# Fitting a minibinder to the strands and helices of ribonuclease H

The target, ribonuclease H from Thermotogaceae, poses a mixed chemical problem. A strand offers backbone groups for hydrogen bonding, while nearby helices present aromatic and aliphatic side chains interspersed with polar and charged ones. A binder has to complement all of these with one small surface, here built from a chain of 63 residues.

Target sequence: MGKYYAVKRGRCPGIYEDWQRAREQVEGFPNAEYRSFASKADALAYLRGETWRCPDFMKDTILVCVDGSYRDGVCGSGIVVCDQEGLHEFYFWTDEPDLAKMRNVAGEILAVLFAVNYALQRGAKRLVVRHDFENLDKWISGEYRTKTFLTEIYREFVDFAKRKNLHIEFEKIKAHSKDPCNERADGLAKLATERKRNVDWKLEVLRDVIRSDESN

Starting binder sequence: MKKYTKKDLKKMKPKMFLLVQARGGDGKSSFYMFRYEGRLIQVEAKSYEDFEKKMVELIKSVQ

Structure prediction before any mutation:
């Protein structure tokens, strides 16, 4: 009968329906973590829920973990979203020169812009942004001057979201803390830098949305 | 309810401004964020063609 083997820590984490393939991932692997299940849904929950769970009392709140990466002229963004429907994962990348020159910082800012829009579209009242970048909130607070098109849009769109009654909090995660959500966002950001094809960001679209709302 | 037609797509596409396409973590799904008539909208789709269909149907259902 079908069994599902969830490998949480191993050579290649994932769900296996063949024990021999799952065994190859964990045998001799230090600190391997795996478990078998009769249903695929339970195997998926084990992979999702063992180190990170969306709290039920977070109604109207969305939590995101964001990270940026940079490789060979490509900025990658990784995002893990925790909302009422569970965990969702996103990644994207850009090689636009003006963005790429900011390296991984651009990747993190773009991930926040995505998350803010995600929260607005769902009518959230609160967005918590987990990140390991030292200064991500300082462009928002005004401690840092916005000197590039990206940082100007960043501040403008966050301010726009606040005027739409979205409360945004930044939660800095210490480097090397091994927070599972942040580690996954890092992995997604790195994956994004390997793809080399996507739709370029059109940041002027965000500015047009902001200005259109102010005229109305 | 309202069904996709290519005629509707040709009418709507010039008014649509794509902001970004994000991939889902599985690499199979995409999320498209776009502006249409002053609003910023997000749609999940499995392909660009699927996105165009969902976009048209969404816009028709609110008009």
């Amino acid at each position: 009968m079908g069994k599902y083997y969830a490998v949480k820590r191993g050579r290649c984490p994932g769900i296996y329906e063949d024990w021999q393939r799952a065994r190859e991932q964990v045998e001799g692997f230090p600190n391997a973590e795996y478990r078998s299940f009769a249903s695929k849904a339970d195997a998926l929950a084990y992979l999702r829920g063992e180190t990170w769970r969306c709290p039920d009392f977070m109604k109207d709140t969305i939590l995101v973990c964001v990270d940026g990466s940079y490789r060979d002229g490509v900025c990658g963004s990784g995002i893990v979203v925790c909302d009422q429907e569970g965990l969702h994962e996103f990644y994207f990348w850009t090689d636009e020169p003006d963005l790429a020159k900011m390296r991984n910082v651009a990747g993190e800012i773009l991930a926040v812009l995505f998350a803010v829009n995600y929260a607005l579209q769902r009518g959230a009242k609160r967005l918590v942004v987990r990140h390991d970048f030292e200064n991500l909130d300082k462009w928002i607070s005004g401690e840092y001057r916005t000197k590039t098109f990206l940082t100007e849009i960043y501040r403008e769109f966050v301010d726009f979201a606040k005027r739409k009654n979205l409360h945004i909090e930044f939660e800095k995660i210490k480097a090397h803390s091994k927070d599972p959500c942040n580690e996954r966002a890092d992995g997604l950001a790195k994956l994004a830098t390997e793809r080399k094809r996507n739709v370029d960001w059109k940041l002027e679209v965000l500015r047009d949305v902001i200005r259109s709302d102010e005229s109305n | 309810m309202k069904k996709y037609t290519k005629k509707d797509l040709k009418k709507m596409k010039p008014k649509m401004f794509l902001l970004v396409q994000a991939r889902g973590g599985d690499g199979k799904s995409s999320f498209y964020m776009f502006r249409y008539e002053g609003r910023l909208i997000q749609v999940e789709a499995k392909s660009y063609e699927d996105f165009e269909k969902k976009m048209v149907e969404l816009i028709k259902s609110v008009q």

Every structure and binding outcome here comes from prediction, with nothing measured. Each candidate makes one substitution in the best design so far, the incumbent, and is compared with it.

## Binder side chains facing the target helices

The L19G variant should, by prediction, bind less tightly than the incumbent, which at this point is the starting design. On the binder's first strand, L19 rests against target W201, K202, V205 and L206 and shares a backbone hydrogen bond with K202. With glycine, the model cannot place the binder reliably. Glycine removes the nonpolar side chain and makes a strand more flexible, and either effect could contribute.

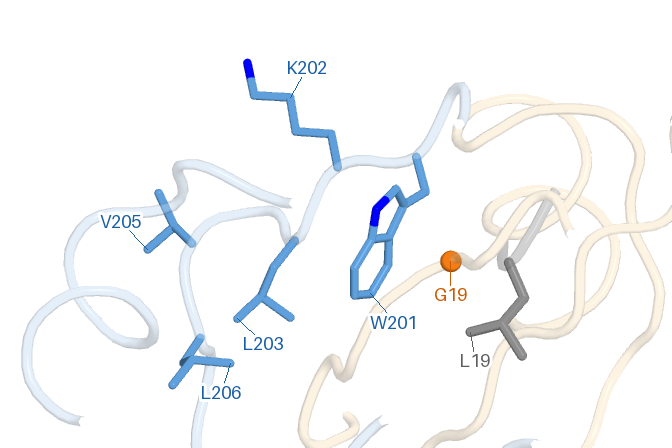
L19G is shown beside target W201, K202, V205 and L206, with the old side chain gray, the new residue orange and target residues blue. Here and below, any dashes link polar atoms that lie close in one sampled model; the discussion ignores those that don't recur across predictions.

With L19A in place, the binder's predicted hold loosens greatly, and again no dependable binding mode emerges. Alanine's methyl group probably cannot fill the space that leucine occupies between target W201, V205 and L206. Both substitutions point to a need for nonpolar bulk, although the contacts do not explain why alanine fares worse than glycine.

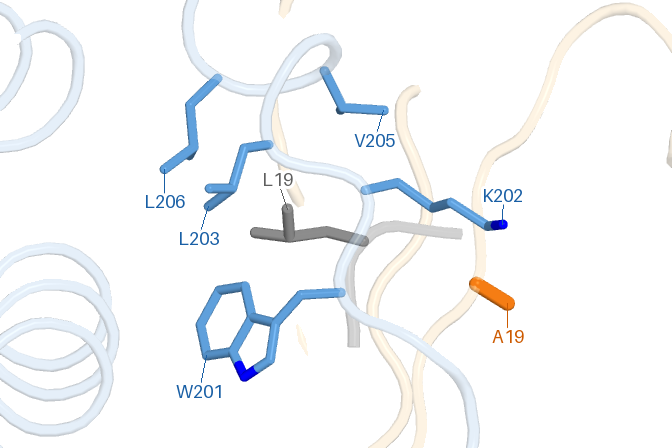
L19A is overlaid on the earlier design's pose, near target W201, K202, V205 and L206.

The binder bearing M33T is expected to engage the target far less tightly than the incumbent does. Binder M33, on the second strand, lies against target F114 and N117, whereas the threonine variant has no convincing placement. Methionine is long and flexible enough to mold itself to an aromatic ring. The shorter, more polar threonine likely falls short of it.

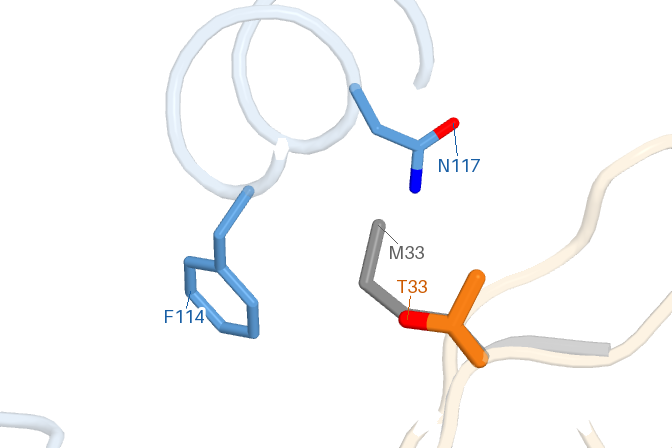
M33T is superimposed on the earlier pose, with target F114 and N117.

## The outer strands and the rim

I41Y is computed to be strongly favorable for binding, and this candidate becomes the incumbent. Position 41, on the binder's third strand, only grazes target Q121, whether it holds isoleucine or tyrosine. The gain appears elsewhere, as binder F31 now meets target F114 and Y118. Tyrosine may therefore act indirectly, adjusting how the binder's sheet sits so that these aromatic rings come together.

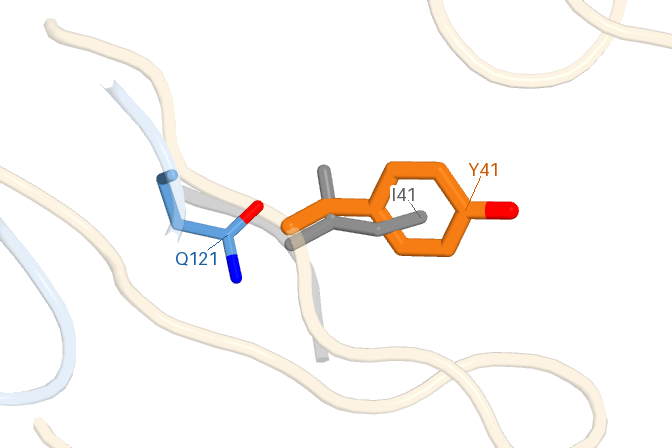
I41Y is shown next to target Q121.

Set R23F against the incumbent, and the variant is predicted to bind far more weakly. Binder R23, on the first strand, makes a backbone hydrogen bond with target Y91 and lies along Y91 and W93. Phenylalanine keeps all of this and also reaches target V199, but binder V20 loses its contact with target F92. The rigid ring may disturb the fit farther along the strand, so judge a substitution by the whole interface.

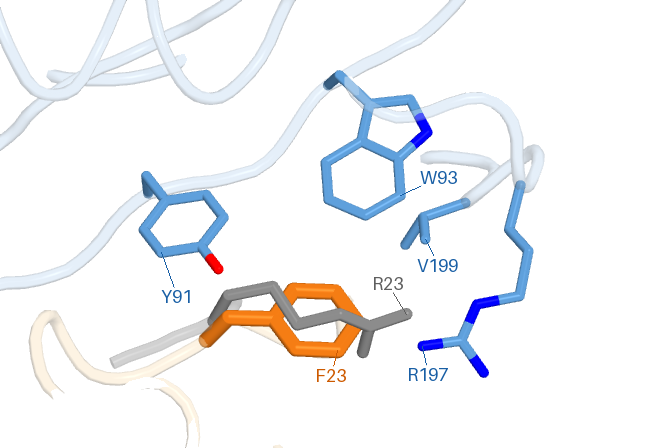
R23F appears among target Y91, W93, R197 and V199.

After R35V, modelled affinity holds about level, and the incumbent stays. Binder R35, on the second strand, contacts target V205, D208 and V209, while valine keeps only the two valines. Binder F17 gains contact with target V205, but binder L19 loses both that contact and its backbone hydrogen bond to target K202. These changes may roughly cancel, and a positive charge near target D208 appears dispensable.

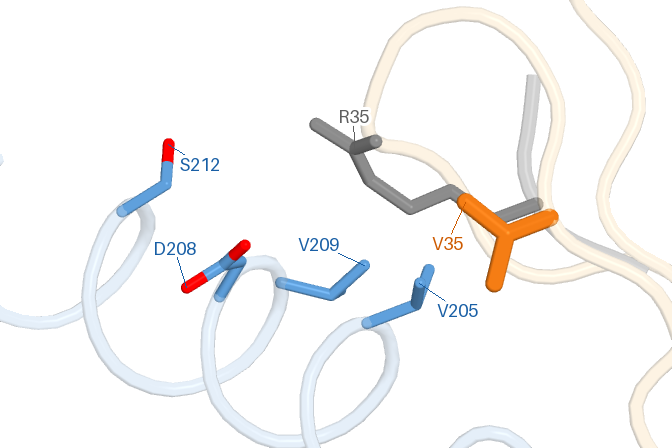
R35V faces target V205, D208, V209 and S212.

## The binder's third strand

The Q42R variant is expected to bind much less tightly than the incumbent. Binder Q42 leans on target Q121, and with arginine the predicted complex becomes uncertain. A neutral amide gives way to a longer, positively charged group near target R122, so crowding or repulsion is a plausible cause.

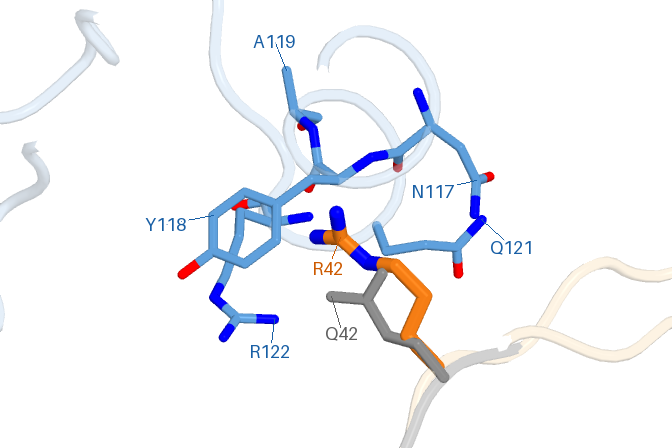
Q42R is laid onto the earlier pose, beside target N117, Y118, Q121 and R122.

Once L40T is present, the binder's computed grip loosens sharply. In the incumbent, L40 touches target F157 and V209, and its backbone hydrogen-bonds to target Q121. The threonine variant finds no well-defined position. The likely cost is a shorter side chain that also brings a hydroxyl into a nonpolar patch.

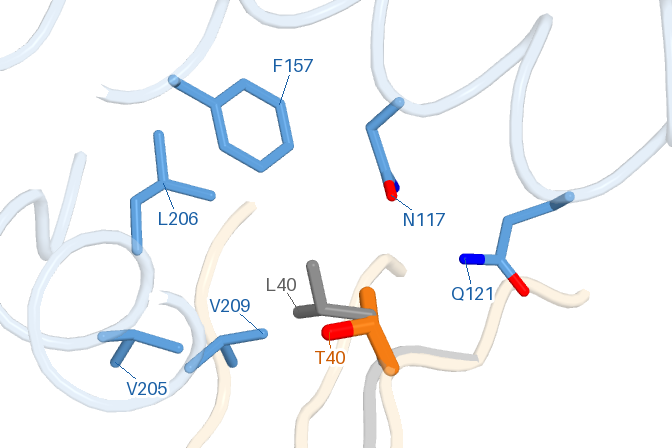
L40T is overlaid on the earlier pose, among target Q121, F157, L206 and V209.

The binder bearing L40V also engages the target far less tightly in the prediction than the incumbent does, and its placement is likewise unreliable. Valine has nearly the shape of threonine without the hydroxyl, so polarity alone cannot account for both results. Both residues branch close to the backbone and probably lack leucine's reach toward target F157 and V209.

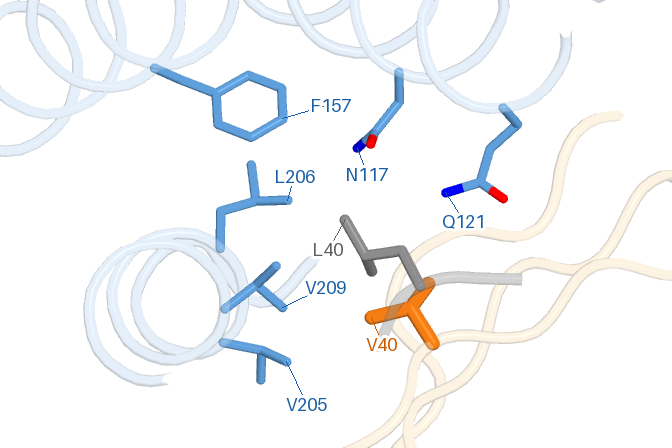
L40V is shown with target Q121, F157, L206 and V209.

## The middle of the binder's first strand

A22W is predicted to be highly unfavorable for binding. The methyl group of binder A22 tucks against target F92 and F114, while tryptophan leaves the model without a trustworthy complex. Aromatic neighbors help a large ring only if there is room for it, and here alanine seems to fill the available space.

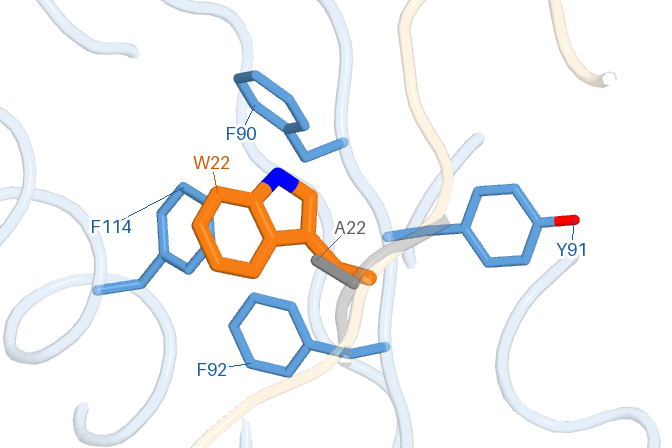
A22W is superimposed on the earlier pose, near target F90, Y91, F92 and F114.

Compare Q21L with the incumbent, and the variant's predicted binding is far weaker. Binder Q21 only brushes target F92 and V199, yet the leucine variant cannot be placed with confidence. Such light contacts do not explain the loss, a reminder that a residue can matter even when it scarcely meets the target.

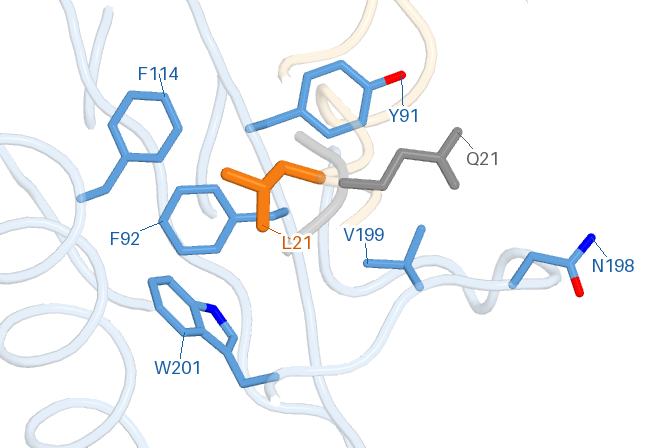
Q21L is laid onto the earlier pose, with target F92, V199 and W201 among its neighbors.

## The helical rim near target V209

As a result of R35S, predicted affinity increases, and the new incumbent carries R35S/I41Y. Where arginine lies against target V205, D208 and V209, serine only skims V205 and V209. Meanwhile, binder L40 gains contact with target L206. A small side chain may let the target helix settle closer to L40. Since valine brings no gain here, removing arginine seems insufficient, and serine's smaller size or polarity may make the difference.

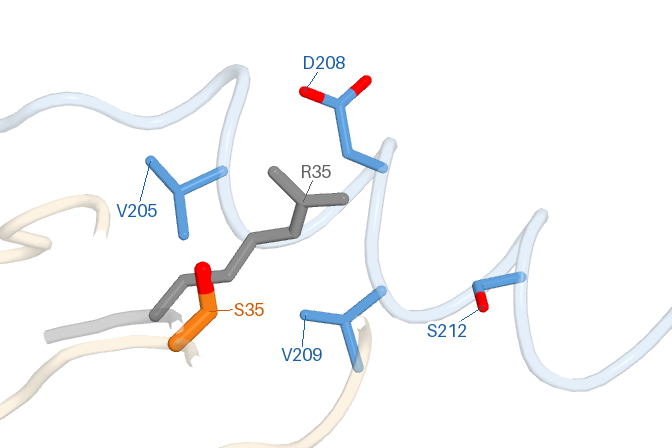
R35S is shown opposite target V205, D208, V209 and S212.

The G38H variant should bind about as well as the incumbent, according to the model, and is not carried forward. Binder G38 sits in a loop, in faint contact with target V209 and S212. Histidine adds a hydrogen bond to target D208 and rests against S212. Polar groups at a rim can bond to water instead, which may be why the new interaction yields no clear benefit.

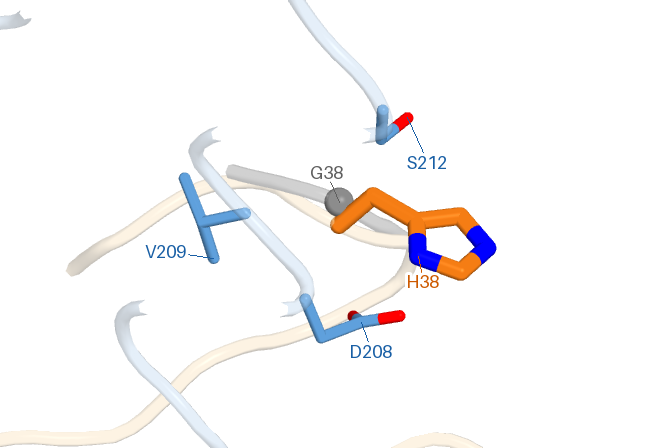
G38H appears beside target D208, V209 and S212.

## Along the target strand

With G24T present, the binder's modelled hold tightens, and the substitution joins the incumbent. At the end of the binder's first strand, G24 makes only glancing contact with target E89, F90 and Y91, whereas threonine sits against F90. Threonine also favors strand geometry, so it may both add packing and steady the backbone that pairs with the target.

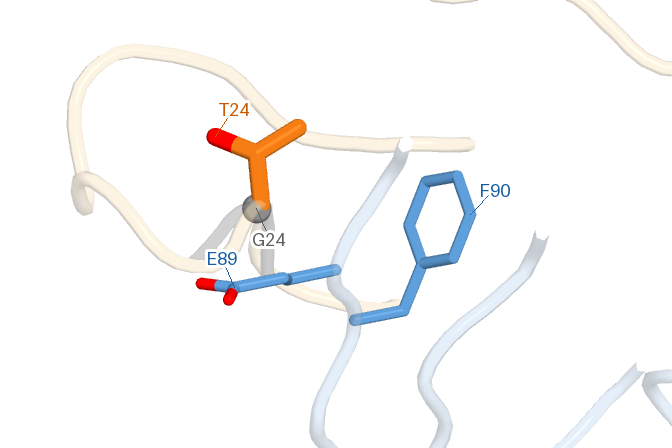
G24T is shown with target E89 and F90.

The binder bearing R23I is predicted to engage the target about as tightly as the incumbent does, so arginine stays. Isoleucine keeps the backbone hydrogen bond and side-chain contact with target Y91. It gives up contact with target W93, but also removes a positive charge close to target R195, and these effects may balance. The earlier loss with phenylalanine, though in a different incumbent, thus seems more a matter of shape than of missing charge.

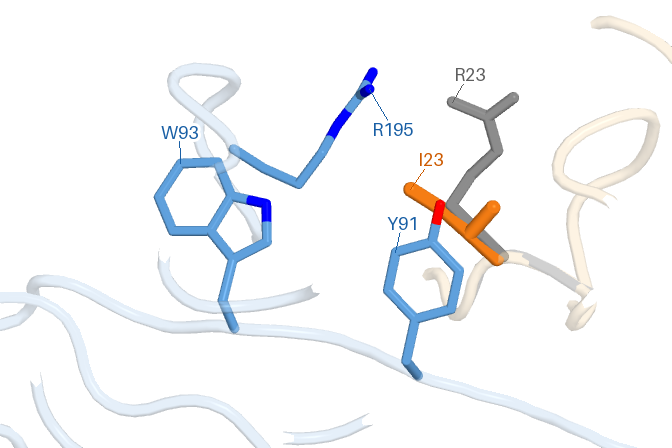
R23I lies near target Y91, W93 and R195.

## The interface as a whole

The best design is G24T/R35S/I41Y. It is predicted to bind far more tightly than the start, with a confidently modelled interface.

Final binder sequence: MKKYTKKDLKKMKPKMFLLVQARTGDGKSSFYMFSYEGRLYQVEAKSYEDFEKKMVELIKSVQ

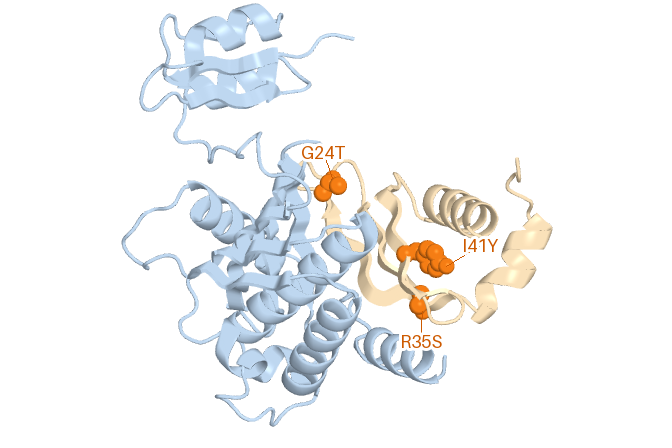
The final complex shows the target in pale blue and the binder in pale orange, with side chains that differ from the start as orange spheres.

The predictions favor a binder whose backbone pairs with the target's, through hydrogen bonds from binder positions 19, 23 and 25 to target K202, Y91 and E89, respectively. Nonpolar side chains of matching size carry much of the rest. Binder L19 covers target W201, V205 and L206, and binder L40 reaches target F157, L206 and V209. Binder V20, A22, F31 and M33 together meet the aromatic patch of target F90, F92, F114 and Y118.

Around this core, the predictions favor threonine at binder position 24, a small serine at 35 and tyrosine at 41, the last two apparently helping other residues to pack. They also favor keeping glutamine at 21 and 42, while position 23 accepts arginine or isoleucine and position 38 glycine or histidine. They argue against shortening binder residues 19, 33 or 40, placing a large ring at 22 or 23, and introducing leucine at 21 or arginine at 42.